The starting design was a nanobody (VHH) that sat across loops and helices of a bacterial phosphoesterase. All structures and binding effects described here were computed, and none was tested experimentally.

Target sequence: MKYLLFSDIHGCLPALEKVLDFFEAEHCDMMCIMGDIINYGPRNRIPEGIDPKGIVERLNALADKIIAVRGNCDAEVDQMLLDFPIMETYALLVDGGKRYLLTHGHVYNKENMPKGPYEAMIYGHSHLWELSHNEKGQAIVNTGSITFPKGGNPPTFATLEDGKFTMYQLDTLEVLATMEA

Starting nanobody: QVQLVESGGGMVQPGGSLRLSCAASGFTFDDNYSAWVRRAPGKGPEWVSTINDGLGIIYYADSVKGRFTISRDNAKNTLYLQMNSLKPEDTALYYCAREGYVEEGDYYTSRGYWGQGTQVTVSS

Modelled complex:
Amino acid sequence: MKYLLFSDIHGCLPALEKVLDFFEAEHCDMMCIMGDIINYGPRNRIPEGIDPKGIVERLNALADKIIAVRGNCDAEVDQMLLDFPIMETYALLVDGGKRYLLTHGHVYNKENMPKGPYEAMIYGHSHLWELSHNEKGQAIVNTGSITFPKGGNPPTFATLEDGKFTMYQLDTLEVLATMEA
Amino acid sequence: QVQLVESGGGMVQPGGSLRLSCAASGFTFDDNYSAWVRRAPGKGPEWVSTINDGLGIIYYADSVKGRFTISRDNAKNTLYLQMNSLKPEDTALYYCAREGYVEEGDYYTSRGYWGQGTQVTVSS
Repeated sequence: MKYLLFSDIHGCLPALEKVLDFFEAEHCDMMCIMGDIINYGPRNRIPEGIDPKGIVERLNALADKIIAVRGNCDAEVDQMLLDFPIMETYALLVDGGKRYLLTHGHVYNKENMPKGPYEAMIYGHSHLWELSHNEKGQAIVNTGSITFPKGGNPPTFATLEDGKFTMYQLDTLEVLATMEA
Repeated sequence: QVQLVESGGGMVQPGGSLRLSCAASGFTFDDNYSAWVRRAPGKGPEWVSTINDGLGIIYYADSVKGRFTISRDNAKNTLYLQMNSLKPEDTALYYCAREGYVEEGDYYTSRGYWGQGTQVTVSS
């Protein structure tokens, strides 16, 4: 299966539309959203093109293809608006005999990894994309933010297909990096 | 302890008006999303309106546009819903939902809070 991986939308409909255009064009099977879907939070600026209604409408139309976890900006009002679960701290994706731990990054992150067997942790929160392996050989995958990248990075998202991660720049669709899980 | 208390519900004839209030205590809700949600008999929750006054964003369900007005008074920590031209279909238990940010060390977390609801009944 081909998974689209992205995070930290913060209510920016234009950014969401770009990543959903990729979802359709590349025939992805499912998407994984590592949180911070509608709300932008007290520390971010208001995103250009903020449109919470548009976010809700677009994502609810695809609800059966979405796996999501709770970001620090997500809460009960956000859950009431969305037709898929968003409130779990983590989710475990099993594909091709590999376990991929999905989380936002405010509770679990590369400095506070859950115990147990999994080949990858996929997260967001920091708005700093990453593809690396830790000392245990686990893949550390931060998709960055499609809306508010930090560190001079472009907006980013990733794909997962057959154990291979690919990081893309949102605006140009240029591949920034690839990594096997 | 954070508490949200709705008031202003009651029985009204079709075409009438009511003003709902949601007073908050134990937390100041001045930069967060706030919403009114209703649950009609035998139905699931229906989102009615959302306000984020820091964004100037006000949002209404199509079924209430032009008849309902959401507002807030930050000095009183209170959310309002003015309901005009009421119809029998507006009969429901109306809940106030408000989100606040809580510091969690080096990050913050959005948390939602709910009132107990106030009943609105529109009938002859």

Residues are numbered sequentially along each chain, not by an antibody scheme. In the binder's CDR3, Glu99 and Tyr101 hydrogen-bonded to target Asn39, Tyr107 lay against target His106, and Tyr108 covered target Pro42 and Arg43. CDR1 met target Asn39 and Val77, while CDR2 reached target Tyr40, Ile50, Pro52 and Lys53. Framework residues Val37, Trp47 and Trp114 rested on the target helix carrying Met80 and Leu81. Each mutant was made from, and compared with, the incumbent, the best design at the time.

The first mutant, Glu99→Gln with Tyr108→Ser, was predicted to bind far worse. Glu99 had hydrogen-bonded to target Asn39 and the backbone of Val77 and Asp78, despite sharing Asp78's charge. Glutamine would remove that repulsion, but serine would forfeit the ring covering target Pro42 and Arg43. No reliable pose emerged to show either effect.

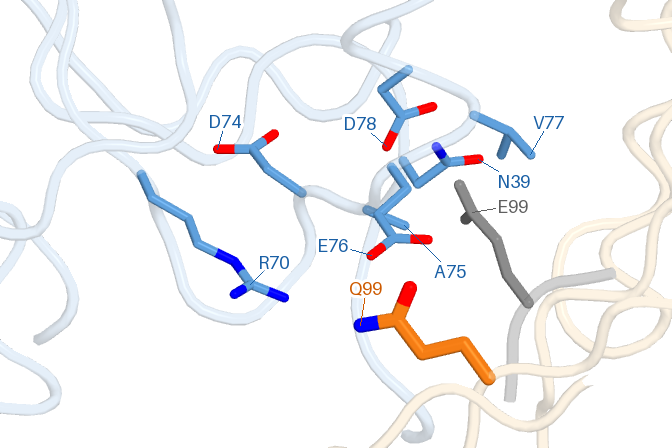
Glu99→Gln, with the old side chain gray, the new one orange, and target residues including Asn39, Val77 and Asp78 blue. Here and below, any dashes link polar atoms that lie close in one sampled model; the text counts only contacts that most of the models share.

Tyr101→Phe, Glu103→Tyr and Arg111→Asn were together predicted to be strongly deleterious. The mutant could not be placed with confidence. Glu103 and Arg111 had only grazed the target, whereas Tyr101 had hydrogen-bonded to target Asn39 and Gly41, which phenylalanine's side chain cannot do.

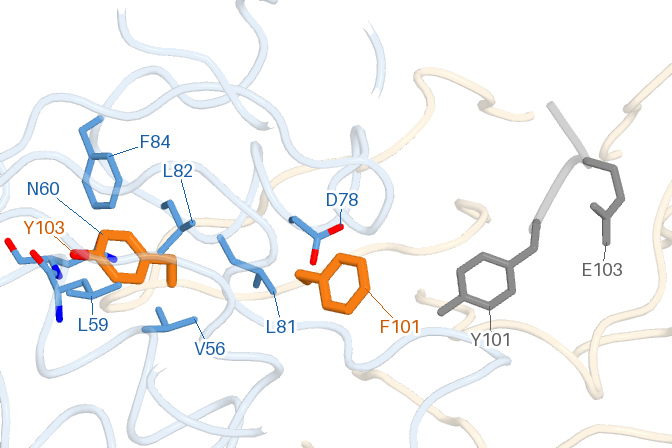
Tyr101→Phe and Glu103→Tyr, overlaid on the incumbent's pose, with target Val56, Asp78 and Leu81.

Leu55→Val with Arg111→Tyr scored far below the incumbent. Shorter valine might have lost Leu55's packing against target Tyr40 and Ile50, and tyrosine removed a positive charge near target Glu76. With the pose uncertain, both explanations remained guesses.

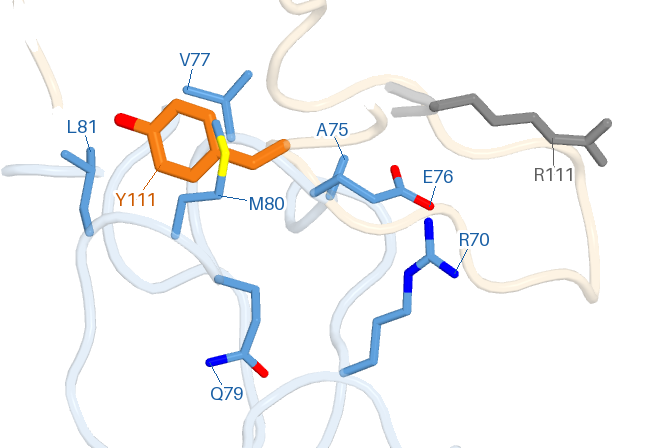
Arg111→Tyr, overlaid on the incumbent's pose, with target Arg70, Ala75 and Glu76.

Predicted binding was greatly reduced by Tyr101→Leu with Thr109→Tyr. Leucine offered neither ring nor hydroxyl to target Asn39, Gly41 and Pro42, while tyrosine added bulk where Thr109 had brushed target Arg70, Asn72 and His106. The new contacts could not be established.

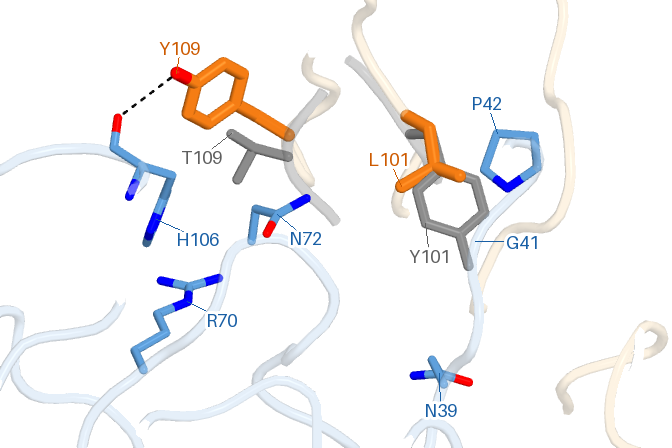
Tyr101→Leu and Thr109→Tyr with target Asn39, Pro42, Asn72 and His106.

Glu99→Lys, Tyr108→Trp and Gly112→Asn were jointly predicted to impair binding. Lys99 formed a salt bridge with target Asp78 but gave up the hydrogen bond to Asn39. Trp108 kept target Arg43 and lost Pro42, and Asn112 traded a backbone hydrogen bond to target Glu76 for packing. Binder Asp106 also lost its backbone bond to target Arg43. These losses apparently outweighed the better charge match.

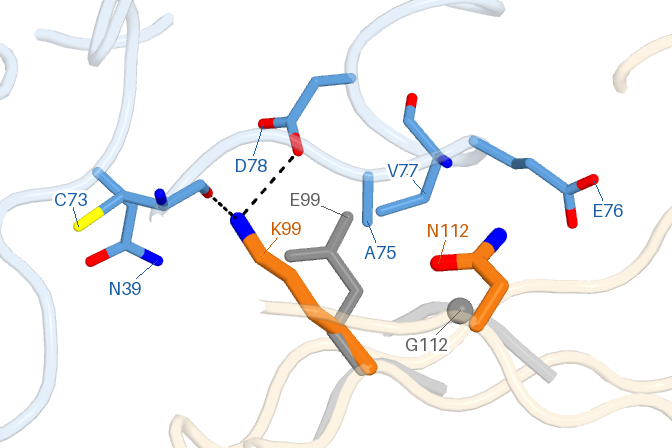
Glu99→Lys and Gly112→Asn with target Asn39, Glu76, Val77 and Asp78.

A mutant carrying Tyr101→Gln and Tyr108→Ile was predicted to bind much worse. It removed both rings that had lain against target Pro42, which may explain why it found no convincing pose.

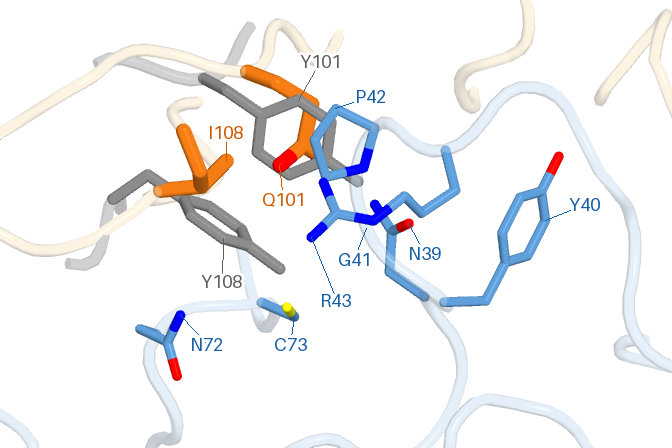
Tyr101→Gln and Tyr108→Ile with target Asn39, Pro42 and Arg43.

Tyr107→Arg with Gly112→His was predicted to impair binding severely. Tyr107 had packed against target His106 and hydrogen-bonded to its backbone, while Gly112 had bonded to target Glu76. Losing the tyrosine or crowding the glycine's site could have been responsible, but the pose was too uncertain to tell.

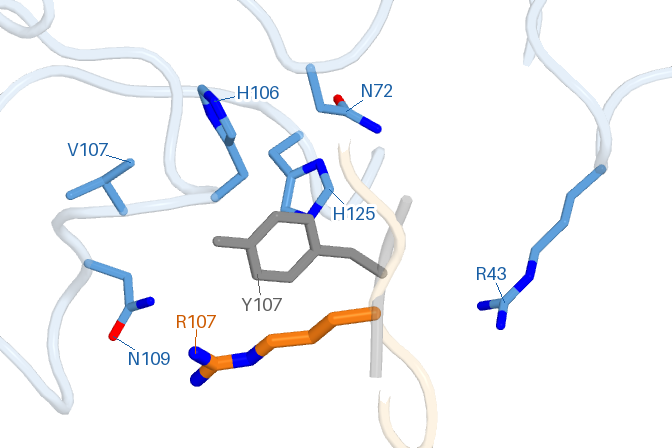
Tyr107→Arg with target Asn72, His106 and His125.

The combination of Tyr108→Val, Ser110→Ala and Arg111→Ser scored far below the incumbent. Besides removing the ring over target Pro42 and Arg43, it altered a stretch whose backbone had hydrogen-bonded to target Arg70 and Asn72. No dependable structure showed what took their place.

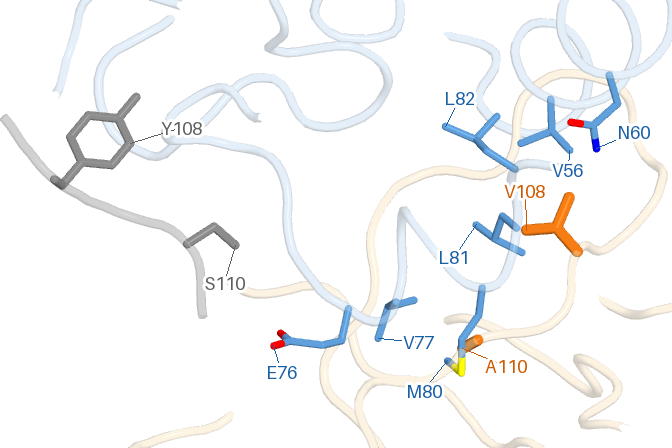
Tyr108→Val and Ser110→Ala, overlaid on the incumbent's pose, with target Glu76, Val77 and Met80.

Tyr101→Trp with Gly112→Leu was predicted to improve binding, and this mutant became the incumbent. Trp101 lost tyrosine's hydrogen bonds but spread over target Asn39, Gly41, Pro42 and Cys73. Leu112 packed against target Glu76 in place of a backbone bond. In CDR1, Phe29 reached target Pro42, Asp31 hydrogen-bonded to target Tyr40, and Tyr33 moved from target Asn39 to Leu81. Binder Glu99 lost its bond to the target's Asp78 backbone. Broader packing plausibly repaid the lost bonds in a way the smaller replacements at 101 could not, though neither mutation was tested alone.

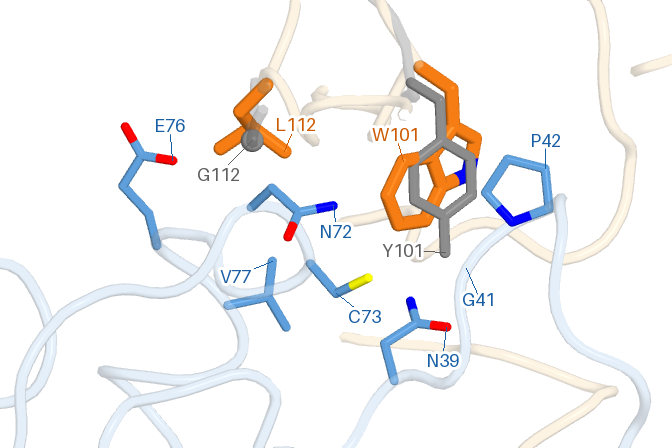
Tyr101→Trp and Gly112→Leu with target Asn39, Pro42, Cys73 and Glu76.

Gly54→Glu with Tyr107→Gly was predicted to be highly deleterious. In the incumbent, Tyr107 had packed against target Asn72, His106 and His125. Glycine held none of these, and Glu54 merely skimmed target Tyr40 and Ile46. Hydrogen bonds from binder Asp31 and Asp106 also disappeared. The missing ring seemed the likelier cause.

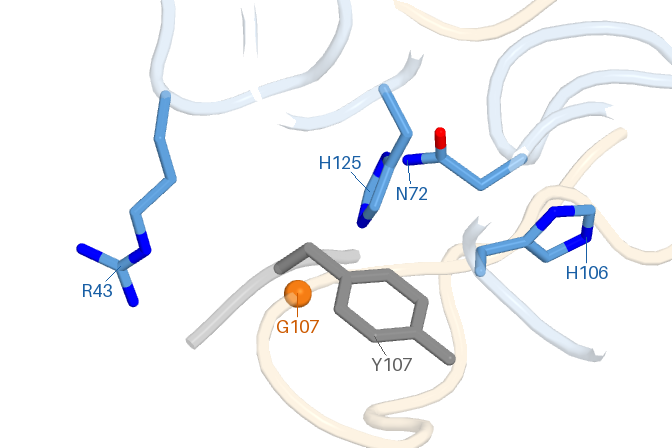
Tyr107→Gly with target Arg43, Asn72, His106 and His125.

With Asp31→Asn, Asn32→Asp and Asp53→Trp, predicted binding was improved, and all three were carried forward. Where Asp31 had hydrogen-bonded to target Tyr40, Asn31 packed against that ring, bonded to the target's Gly41 backbone, and used its own backbone to reach target Asn39. An amide can donate a hydrogen bond where a carboxylate cannot, which may have suited this loop. Binder Val37 gained target Met80, and binder Trp47 shifted from target Glu76 and Val77 to Leu81. Binder positions 32 and 53 made no lasting contact before or after, but could have acted indirectly.

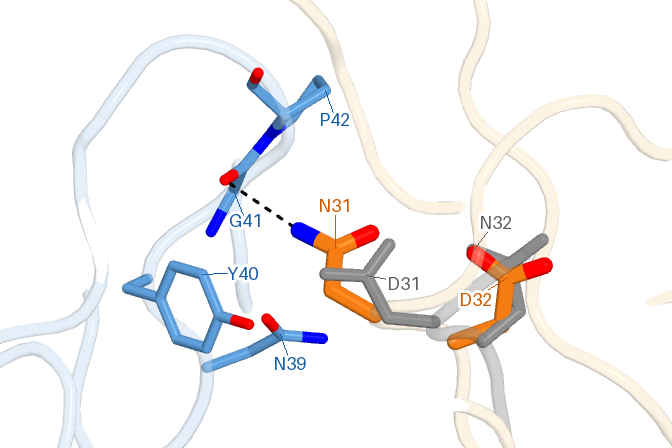
Asp31→Asn and Asn32→Asp with target Asn39, Tyr40, Gly41 and Pro42.

Leu55→Glu, Ile58→Arg and Tyr108→Ser gave a mutant predicted to bind far worse. The CDR2 mutations put an acid near hydrophobic target Ile50 and a positive charge where Ile58's backbone had bonded to target Lys53. Either might have hurt, and as with every non-aromatic replacement of Tyr108, the pose was unresolved.

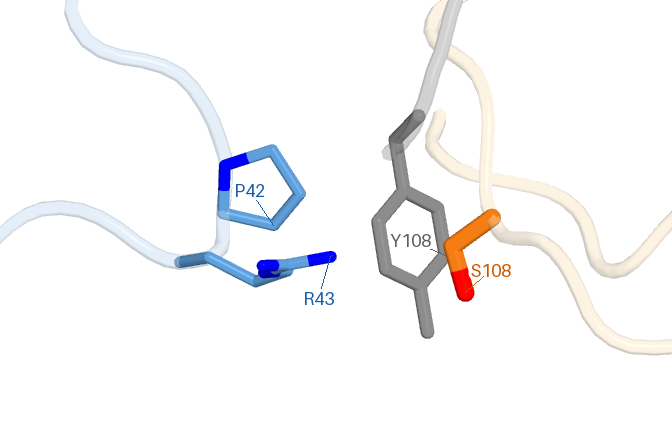
Tyr108→Ser, overlaid on the incumbent's pose, with target Pro42 and Arg43.

Asn31→Phe with Thr109→Ile scored below the incumbent. Phe31 lost asparagine's hydrogen bonds and only brushed target Asn39 and Tyr40, suggesting that this site favored polar bonding over bulk. Position 109 stayed peripheral, while binder Ile58 lost its backbone bond to target Lys53.

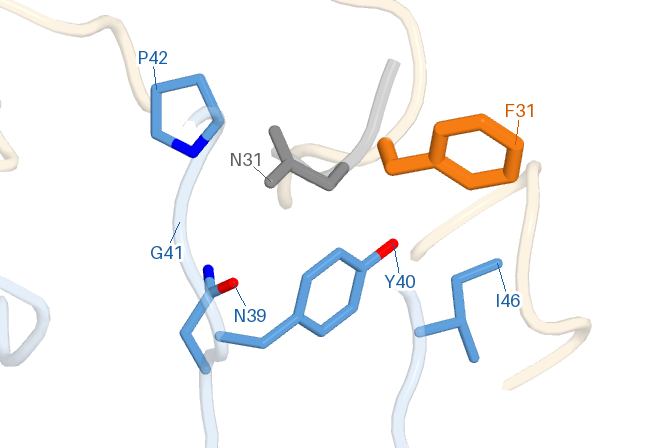
Asn31→Phe with target Asn39, Tyr40 and Gly41.

Phe29→Glu and Thr50→Leu reduced predicted binding. Leu50 packed against target Met80 and Leu81, where threonine had hardly reached the helix. However, Glu29 largely gave up the ring's contact with target Pro42, and binder Asn31 exchanged its bonds to target Asn39 and Gly41 for one to Tyr40. The loss on the loop probably exceeded the gain on the helix.

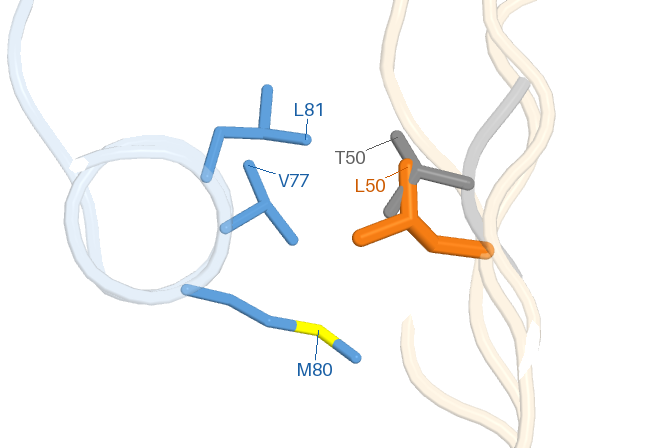
Thr50→Leu with target Val77, Met80 and Leu81.

Phe29→Tyr with Tyr33→Thr was predicted to be beneficial, and both were kept. Tyr29 still lay against target Pro42 and Thr33 against target Val77, so the direct contacts did not explain the gain. The smaller residue at 33 may have let the binder resettle: its Trp47 moved from target Leu81 to Glu76 and Val77, and its Leu55 closed on target Ile50, while its Val37 and Ile57 lost packing.

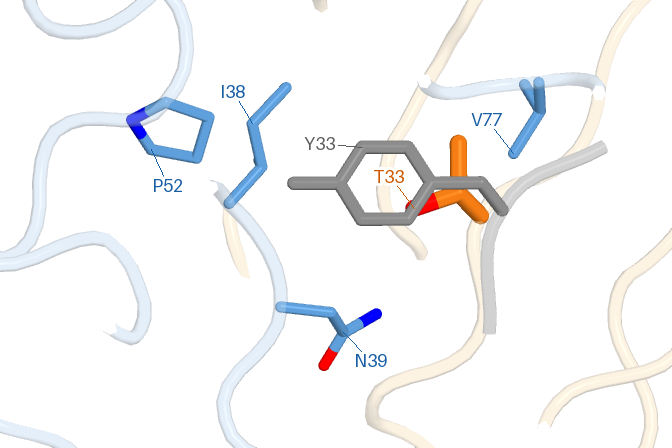
Tyr33→Thr with target Ile38, Asn39, Pro52 and Val77.

That mutant was the best design overall, with a confidently modeled interface and predicted binding far better than at the start. It carried Phe29→Tyr, Asp31→Asn, Asn32→Asp, Tyr33→Thr, Asp53→Trp, Tyr101→Trp and Gly112→Leu.

Final nanobody: QVQLVESGGGMVQPGGSLRLSCAASGFTYDNDTSAWVRRAPGKGPEWVSTINWGLGIIYYADSVKGRFTISRDNAKNTLYLQMNSLKPEDTALYYCAREGWVEEGDYYTSRLYWGQGTQVTVSS

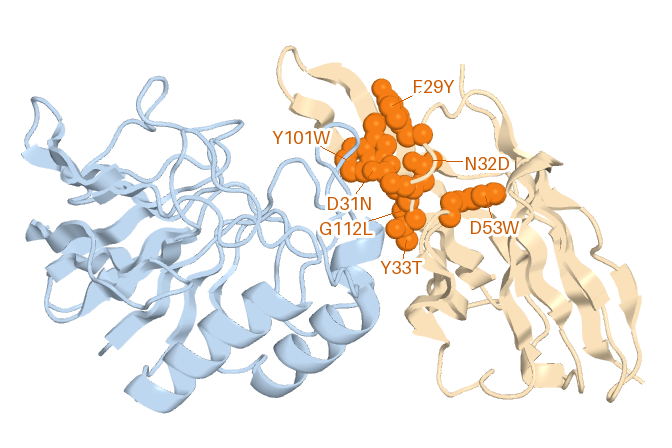
The whole final complex, with the target pale blue, the binder pale orange, and side chains that differ from the start as orange spheres.

Because every mutant combined mutations, preferences at single positions remained inferences. Above all, the predictions favored aromatic cover for the target loop from Asn39 to Arg43: tryptophan at binder position 101, tyrosine at 108 and a ring at 29, with asparagine at 31 supplying hydrogen bonds. They also favored keeping binder Tyr107 against target His106 and His125, binder Glu99 bonded to target Asn39, and the backbone of binder Tyr108 and Ser110 bonded to target Asn72. The target helix from Glu76 to Leu81 was best served by uncharged packing from binder Thr33, Trp47, Ile58, Tyr59 and Leu112. The predictions disfavored mutants that removed the rings at binder positions 101, 107 or 108, put phenylalanine at 31, or introduced charges at 29, 55 or 58. Neither a new salt bridge nor extra packing on the helix paid off when contacts with the Asn39 loop were lost alongside it.